Engineer: The target is a DUF433 domain-containing protein from Truepera sp.

Target sequence: MAIALEPIPLPLTADEHGVVRVTGTRVPIDFIVYDYRNGATAEDIVEHYPTLKLSDVHAVLSYYLEHRREVDAYVAEQEGLANAKRHEVERAYQRKDLRERLLARLQNPPPDSSR

Starting nanobody sequence: QVQLVESGGGLVQAGGSLRLSCAASGRTSILKAMGWFRQAQGKEREFVATIFLSGGSTYYTNSVKGRFTISRDDATNTVYLQMNSLKPEDTAIYYCAANRVNFPSLAGNAGLYNYWGQGTQVTVSS

Co-folded model of the target and the binder:
Amino acid sequence: MAIALEPIPLPLTADEHGVVRVTGTRVPIDFIVYDYRNGATAEDIVEHYPTLKLSDVHAVLSYYLEHRREVDAYVAEQEGLANAKRHEVERAYQRKDLRERLLARLQNPPPDSSR
Amino acid sequence: QVQLVESGGGLVQAGGSLRLSCAASGRTSILKAMGWFRQAQGKEREFVATIFLSGGSTYYTNSVKGRFTISRDDATNTVYLQMNSLKPEDTAIYYCAANRVNFPSLAGNAGLYNYWGQGTQVTVSS
């Protein structure tokens, strides 16, 4: 027996940067997946991210279990993008720190140049 | 920024055919999928079809399977919706949509599409 059903959208929305979040919240699905992989229950996840509804967490986890390869690939892609961004920020910070040390020397010149 | 421009809508008798086009321009290298949604007067917008730009996989809502074909030009950021055996219930505004997320099993989730065209009217007379 076949029943024709219209799909009901999951509570997921993508932003303009391609980050998939629980609709109505700022919580990326990556964070739910990470907690689940570390043994968290749906209730633990809501405690960790209180803006989430328990029903939405269960919906995301149910989807994840049915589409594990697809979601794992998405999460890995987001990890790669975050790592590349962090590395670039760290290089910029290192350049800024060097510049700040140089400027500090100009404000506190060596003793024989100041007197 | 991505811009989507639809064309090819119009009035057609039941049983007829139309071909919709959607041209993407701007920062199109970020796009992962392009597709079509439609909205009939007084109804919620519904998924029609999507093609994933890497690999070319296609997805259709059940009511159009076997009648509609989504395709992509090899050399361009243009997708087409060939609509055959049109029925009065296919009457709607058809919107081109695009996303930057590779979630094929969620191809029908409008919330994953960040870029939308202005829509083109398709009217199927009985």

Analyst: The structures and binding effects are computed rather than measured, so they may be mistaken.

Engineer: Numbering each chain sequentially, what does F103→R in the binder's CDR3 loop do?

Analyst: F103 sits among the target's V20, I29, Y63, E70, V71 and Y74. The predicted effect is strongly negative, so the starting design remains the parent. The mutant has no reliable pose, probably because a charged group is costly to bury in this largely hydrophobic pocket.

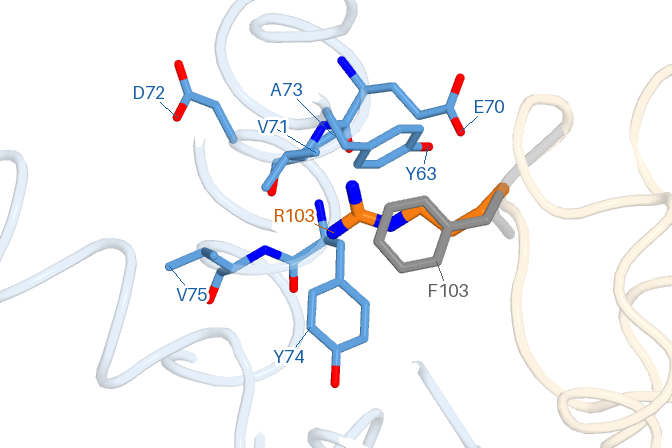
F103→R laid onto the parent's pose, with the old side chain in gray, the new one in orange and target residues, including Y63, E70 and Y74, in blue. Each close-up shows one of several predicted models, with close polar atoms joined by dashes; only those that persist from model to model count as bonds in the text.

Engineer: What about F103→N in that same pocket?

Analyst: This mutant also ranks far lower and cannot be placed with confidence. Asparagine is neutral, which suggests that trading nonpolar surface for a polar group is harmful even without a charge.

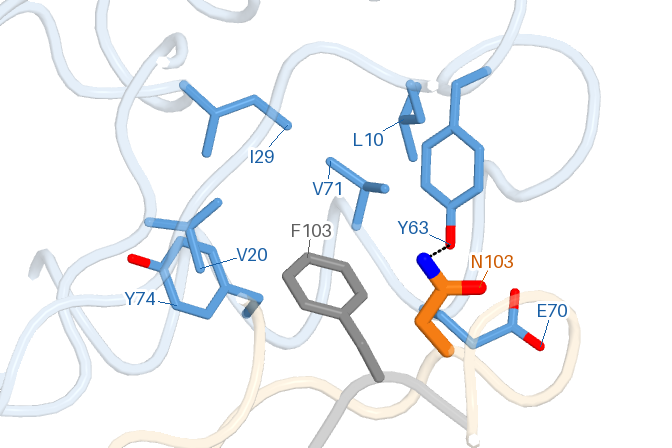
F103→N with target residues including V20, I29 and Y74.

Engineer: Further along CDR3, how does S105→R fare?

Analyst: S105 hydrogen-bonds to the target's Y63, H67 and E70, and also rests against H67. The substitution is predicted to weaken binding. Arginine keeps only the H67 packing, while the binder's V101 loses target Y74, and its N109 and L112 gain target L10 and L12, respectively. A long, charged side chain may fit poorly here.

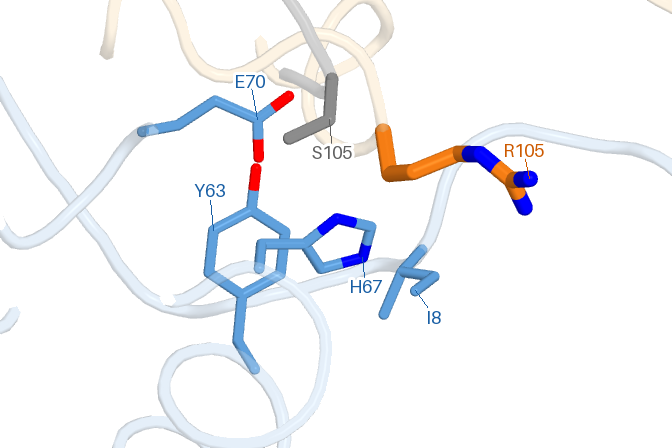
S105→R beside target residues I8, Y63, H67 and E70.

Engineer: And V101→F, also in CDR3?

Analyst: V101 lies against the target's G18, V20 and Y74. With phenylalanine, the nanobody is expected to be a much weaker binder. No dependable pose emerges, and the likely reason is that a space suited to valine cannot hold a ring.

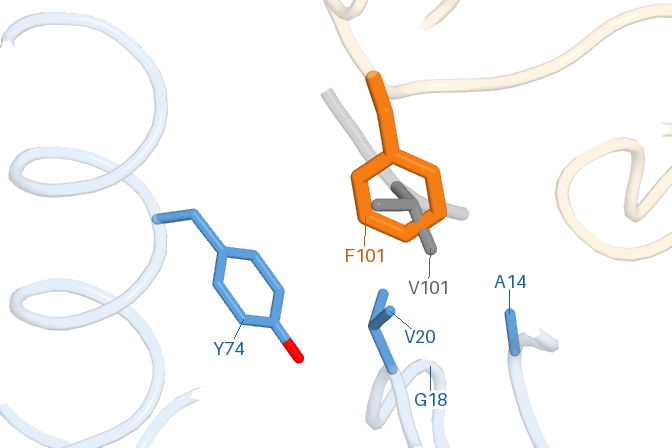
V101→F among target residues A14, G18, V20 and Y74.

Engineer: What happens with P104→F in the same loop?

Analyst: The proline touches only the target's E70. The modelled interaction gets weaker, although F104 keeps that contact and its backbone adds a hydrogen bond to E70. The contacts don't explain the drop, but the ring's bulk may be a burden.

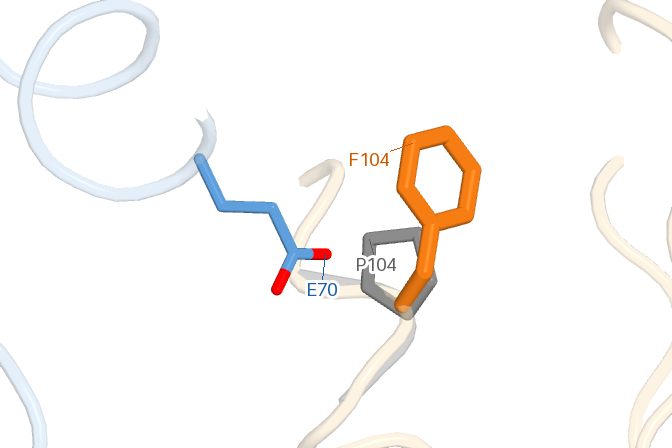
P104→F next to target residue E70.

Engineer: How about Y115→R, at the end of CDR3?

Analyst: Y115 only grazes the target's E16. The mutant ranks lower, and its pose is uncertain. So faint a contact hardly accounts for that; perhaps the tyrosine supports the loop's own shape.

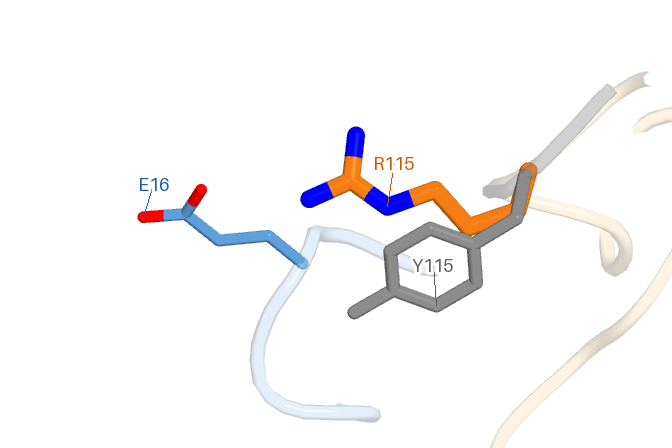
Y115→R near target residue E16.

Engineer: Next door, what does N114→R do?

Analyst: N114 hydrogen-bonds to the backbone of the target's A14. The predicted effect is negative. Arginine gives up that bond and lies along target D15 and E16 without forming a salt bridge, so being near acidic residues apparently does not repay the loss.

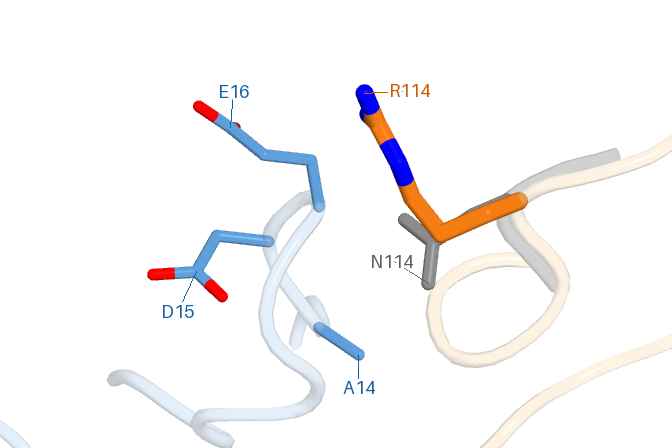
N114→R with target residues A14, D15 and E16.

Engineer: Suppose the substitution is S105→Y.

Analyst: That removes the serine bonded to the target's Y63, H67 and E70. Predicted binding is essentially unchanged, and the parent stays. Tyrosine leans on target Y63 and H67. Elsewhere, the binder's L112 and N114 gain contacts while its V101 loses some. The added packing may offset the missing hydrogen bonds.

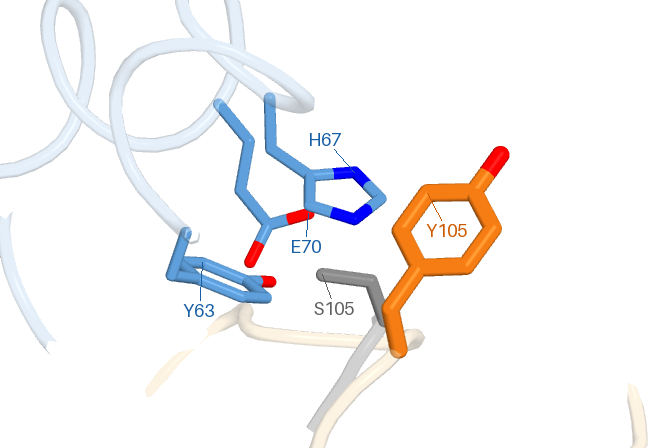
S105→Y beside target residues Y63, H67 and E70.

Engineer: What does N114→V give?

Analyst: It replaces the asparagine bonded to the backbone of target A14. The substitution is predicted to strengthen binding, and this mutant becomes the parent. Valine fits against the target's A14, D15 and E16, suggesting that compact packing suits this spot. The binder's N109 also gains a hydrogen bond to the backbone of target L10, and its L112 reaches target L12. Meanwhile, S105 loses its bonds to target Y63 and E70, though it now rests on Y63.

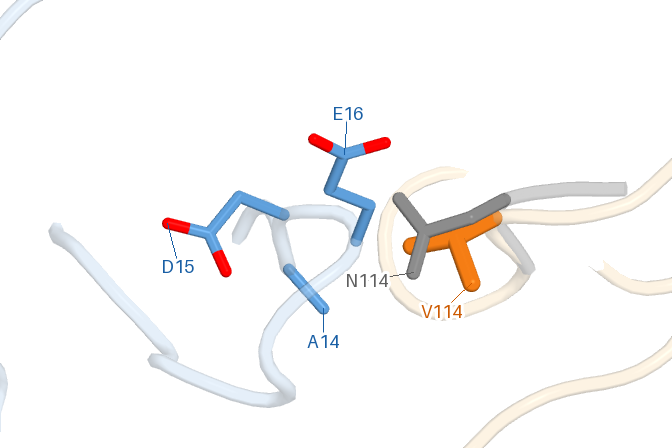
N114→V with target residues A14, D15 and E16.

Engineer: With V114 in place, how does V101→F compare?

Analyst: In this parent, V101 touches the target's V20 and Y74. The modelled interaction gets far weaker, again with no trustworthy pose. The change at 114 seems to create no extra room for the ring.

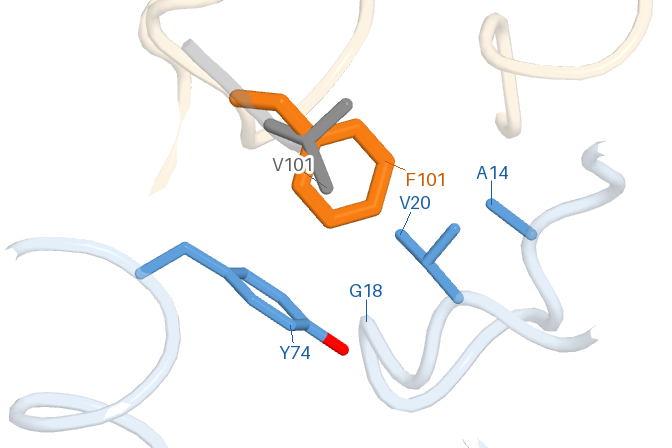
V101→F shown with target residues A14, G18, V20 and Y74.

Engineer: What about P104→E?

Analyst: P104 still rests on the target's E70. The mutant ranks about level with the parent, so proline is retained. Glutamate loses the packing, but its backbone hydrogen-bonds to E70, as it has an amide hydrogen that proline lacks. Proline's rigidity therefore appears dispensable here.

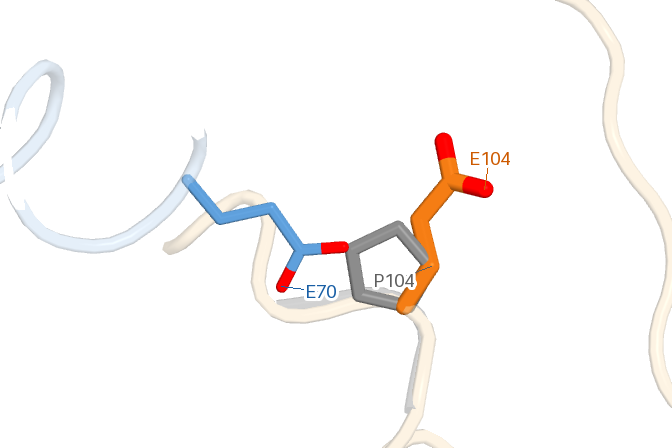
P104→E next to target residue E70.

Engineer: How does F103→D turn out?

Analyst: F103 now contacts the target's V20, I29, E70, V71 and Y74. Aspartate is predicted to weaken binding greatly, and no convincing pose is found. It would put a negative charge among nonpolar groups and near E70, both probably unfavorable.

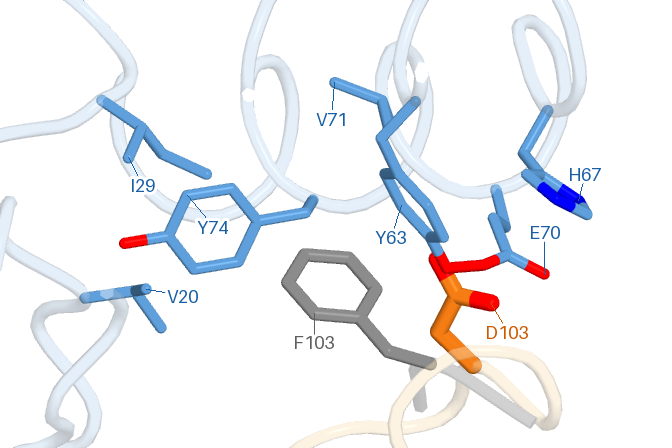
F103→D laid onto the parent's pose, with target residues including V20, E70 and Y74.

Engineer: And F103→Y, replacing the ring that makes those same contacts?

Analyst: The predicted effect is strongly negative, with no clear placement on the target. Tyrosine adds only a hydroxyl, so the pocket may lack either the room or a hydrogen-bond partner for it.

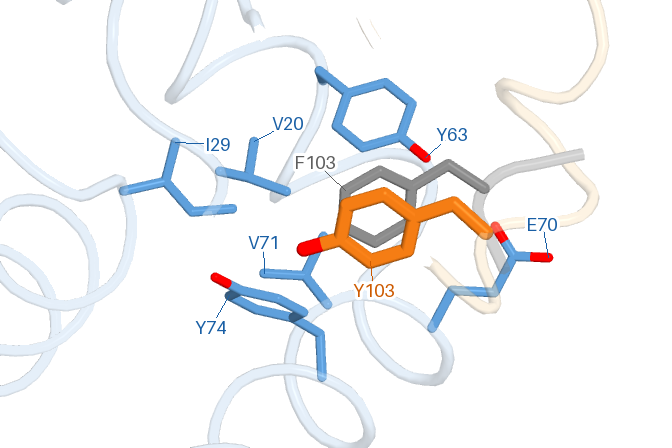
F103→Y amid target residues including V20, I29 and V71.

Engineer: What does L106→Y do, elsewhere in CDR3?

Analyst: L106 nestles against the target's L10 and Y63. This mutant is expected to be a far weaker binder. Tyrosine keeps both contacts and hydrogen-bonds to the L10 backbone, but the binder's N109 loses its own bond there and its L112 leaves target L12. S105 trades packing on target Y63 for a bond to E70. The ring may crowd its neighbors, though these shifts don't fully explain so large a drop.

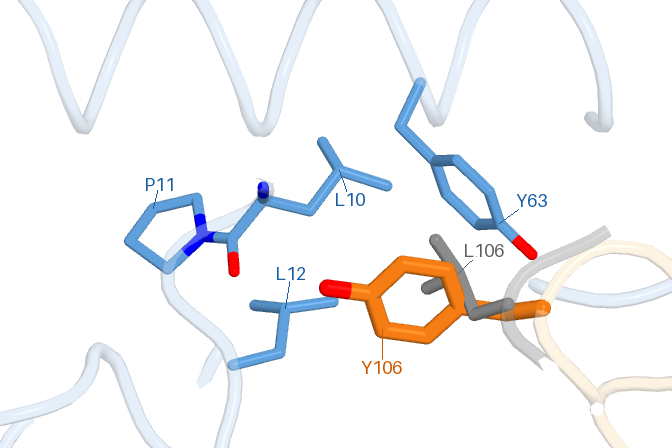
L106→Y with target residues L10, P11, L12 and Y63.

Engineer: What about F103→L?

Analyst: The phenylalanine touches the target's V20, I29, E70, V71 and Y74. With leucine the modelled interaction gets stronger, so L103 joins V114 in the parent. It keeps target E70, V71 and Y74 but no longer reaches V20 or I29. The binder's S105 regains its bonds to target Y63 and E70 while losing the one to H67, and its L106 lets go of target L10. A smaller, still nonpolar side chain may let the loop settle more comfortably.

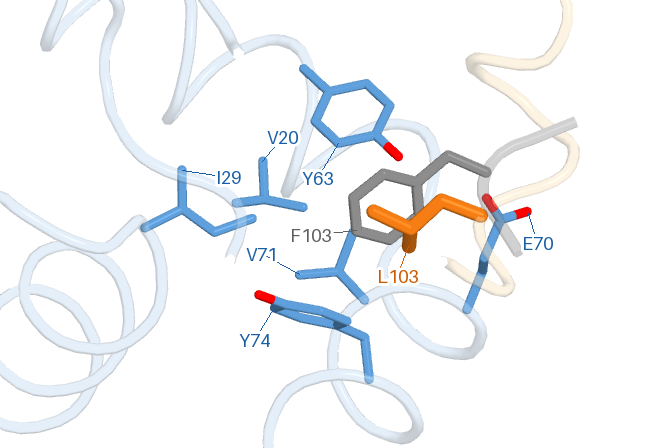
F103→L amid target residues including E70, V71 and Y74.

Engineer: How does L106→I compare with that parent?

Analyst: L106 now touches only the target's Y63. The predicted effect is roughly neutral, and leucine stays. Isoleucine adds target L10, and the binder's L112 shifts from target L12 to V20. However, L103 loses target V71 and S105 its bond to Y63, so gains and losses plausibly cancel.

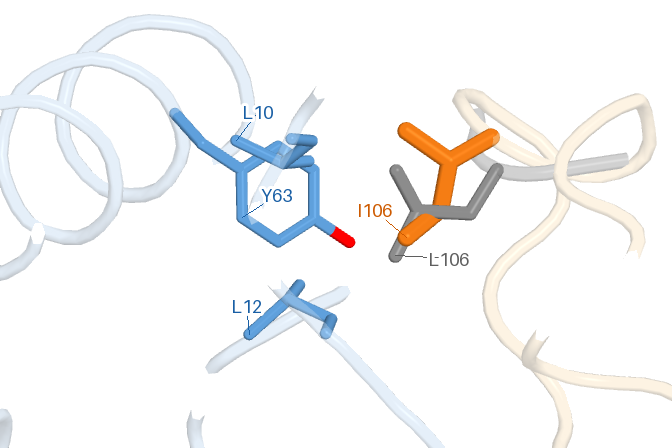
L106→I with target residues L10, L12 and Y63.

Engineer: What happens with L103→S?

Analyst: L103 lies against the target's E70, V71 and Y74. The mutant ranks far lower. It adopts a different pose, in which serine hydrogen-bonds to target D30 and touches F31. A small polar residue presumably cannot anchor the loop in the original pocket.

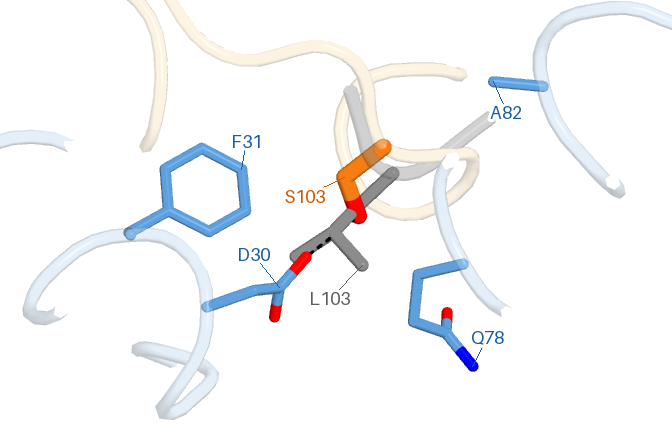
L103→S with the parent laid onto the new pose, showing target residues D30, F31, Q78 and A82.

Engineer: And L106→Q?

Analyst: The leucine's sole partner is target Y63. This mutant is expected to be a stronger binder and is carried forward. Glutamine spans the target's L10, L12 and Y63, while the binder's N109 bonds to the L10 backbone and its L112 adds target V20. In exchange, V101 loses target Y74, L103 loses target V71, and S105 its bond to Y63. Glutamine shows no hydrogen bond to the target, so its slim, flexible reach is the likelier benefit.

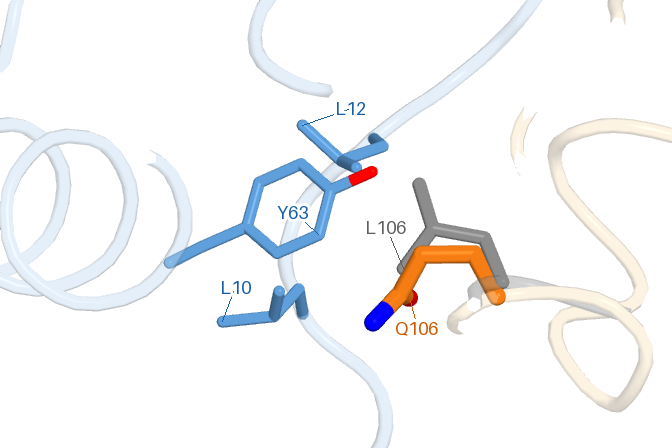
L106→Q with target residues L10, L12 and Y63.

Engineer: Which design is best overall?

Analyst: The one combining F103→L, L106→Q and N114→V. It ranks far higher than the start, and its interface is predicted with confidence.

Its sequence is: QVQLVESGGGLVQAGGSLRLSCAASGRTSILKAMGWFRQAQGKEREFVATIFLSGGSTYYTNSVKGRFTISRDDATNTVYLQMNSLKPEDTAIYYCAANRVNLPSQAGNAGLYVYWGQGTQVTVSS

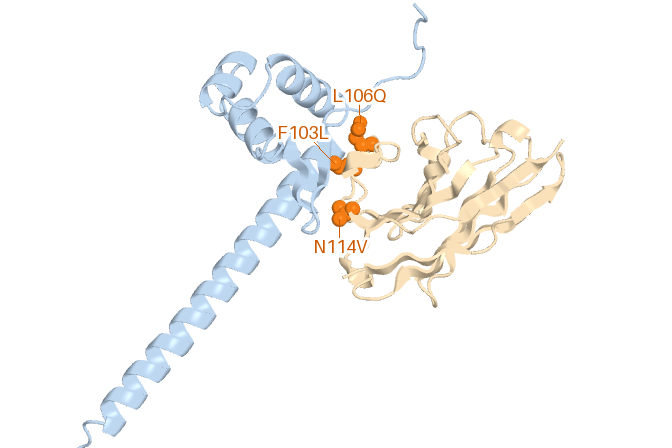
The final complex, with the target in pale blue, the binder in pale orange and the side chains that differ from the start as orange spheres.

Engineer: So what does this target want from a binder?

Analyst: The predictions favor an interface carried by CDR3, with modestly sized side chains. Binder position 103 needs a nonpolar residue against target E70 and Y74, with leucine preferred to phenylalanine. Valine suits 101, by target G18 and V20, and 114, along target A14 to E16. Flexible glutamine does best at 106. There is some latitude at 105, for serine or tyrosine, and at 104, for proline or glutamate.

Around these, the binder's R100, N109 and G111 hydrogen-bond to the target backbone at E16, L10 and A14, respectively. Its L112 covers target L12 and V20, and K32 in CDR1 forms a salt bridge with target E77, although no mutant tests these five positions.

The predictions disfavor polar or charged groups at 103, even tyrosine's hydroxyl, along with bulky rings at 101, 104 and 106. They also disfavor arginine at 105, 114 and 115, despite the acidic target residues nearby.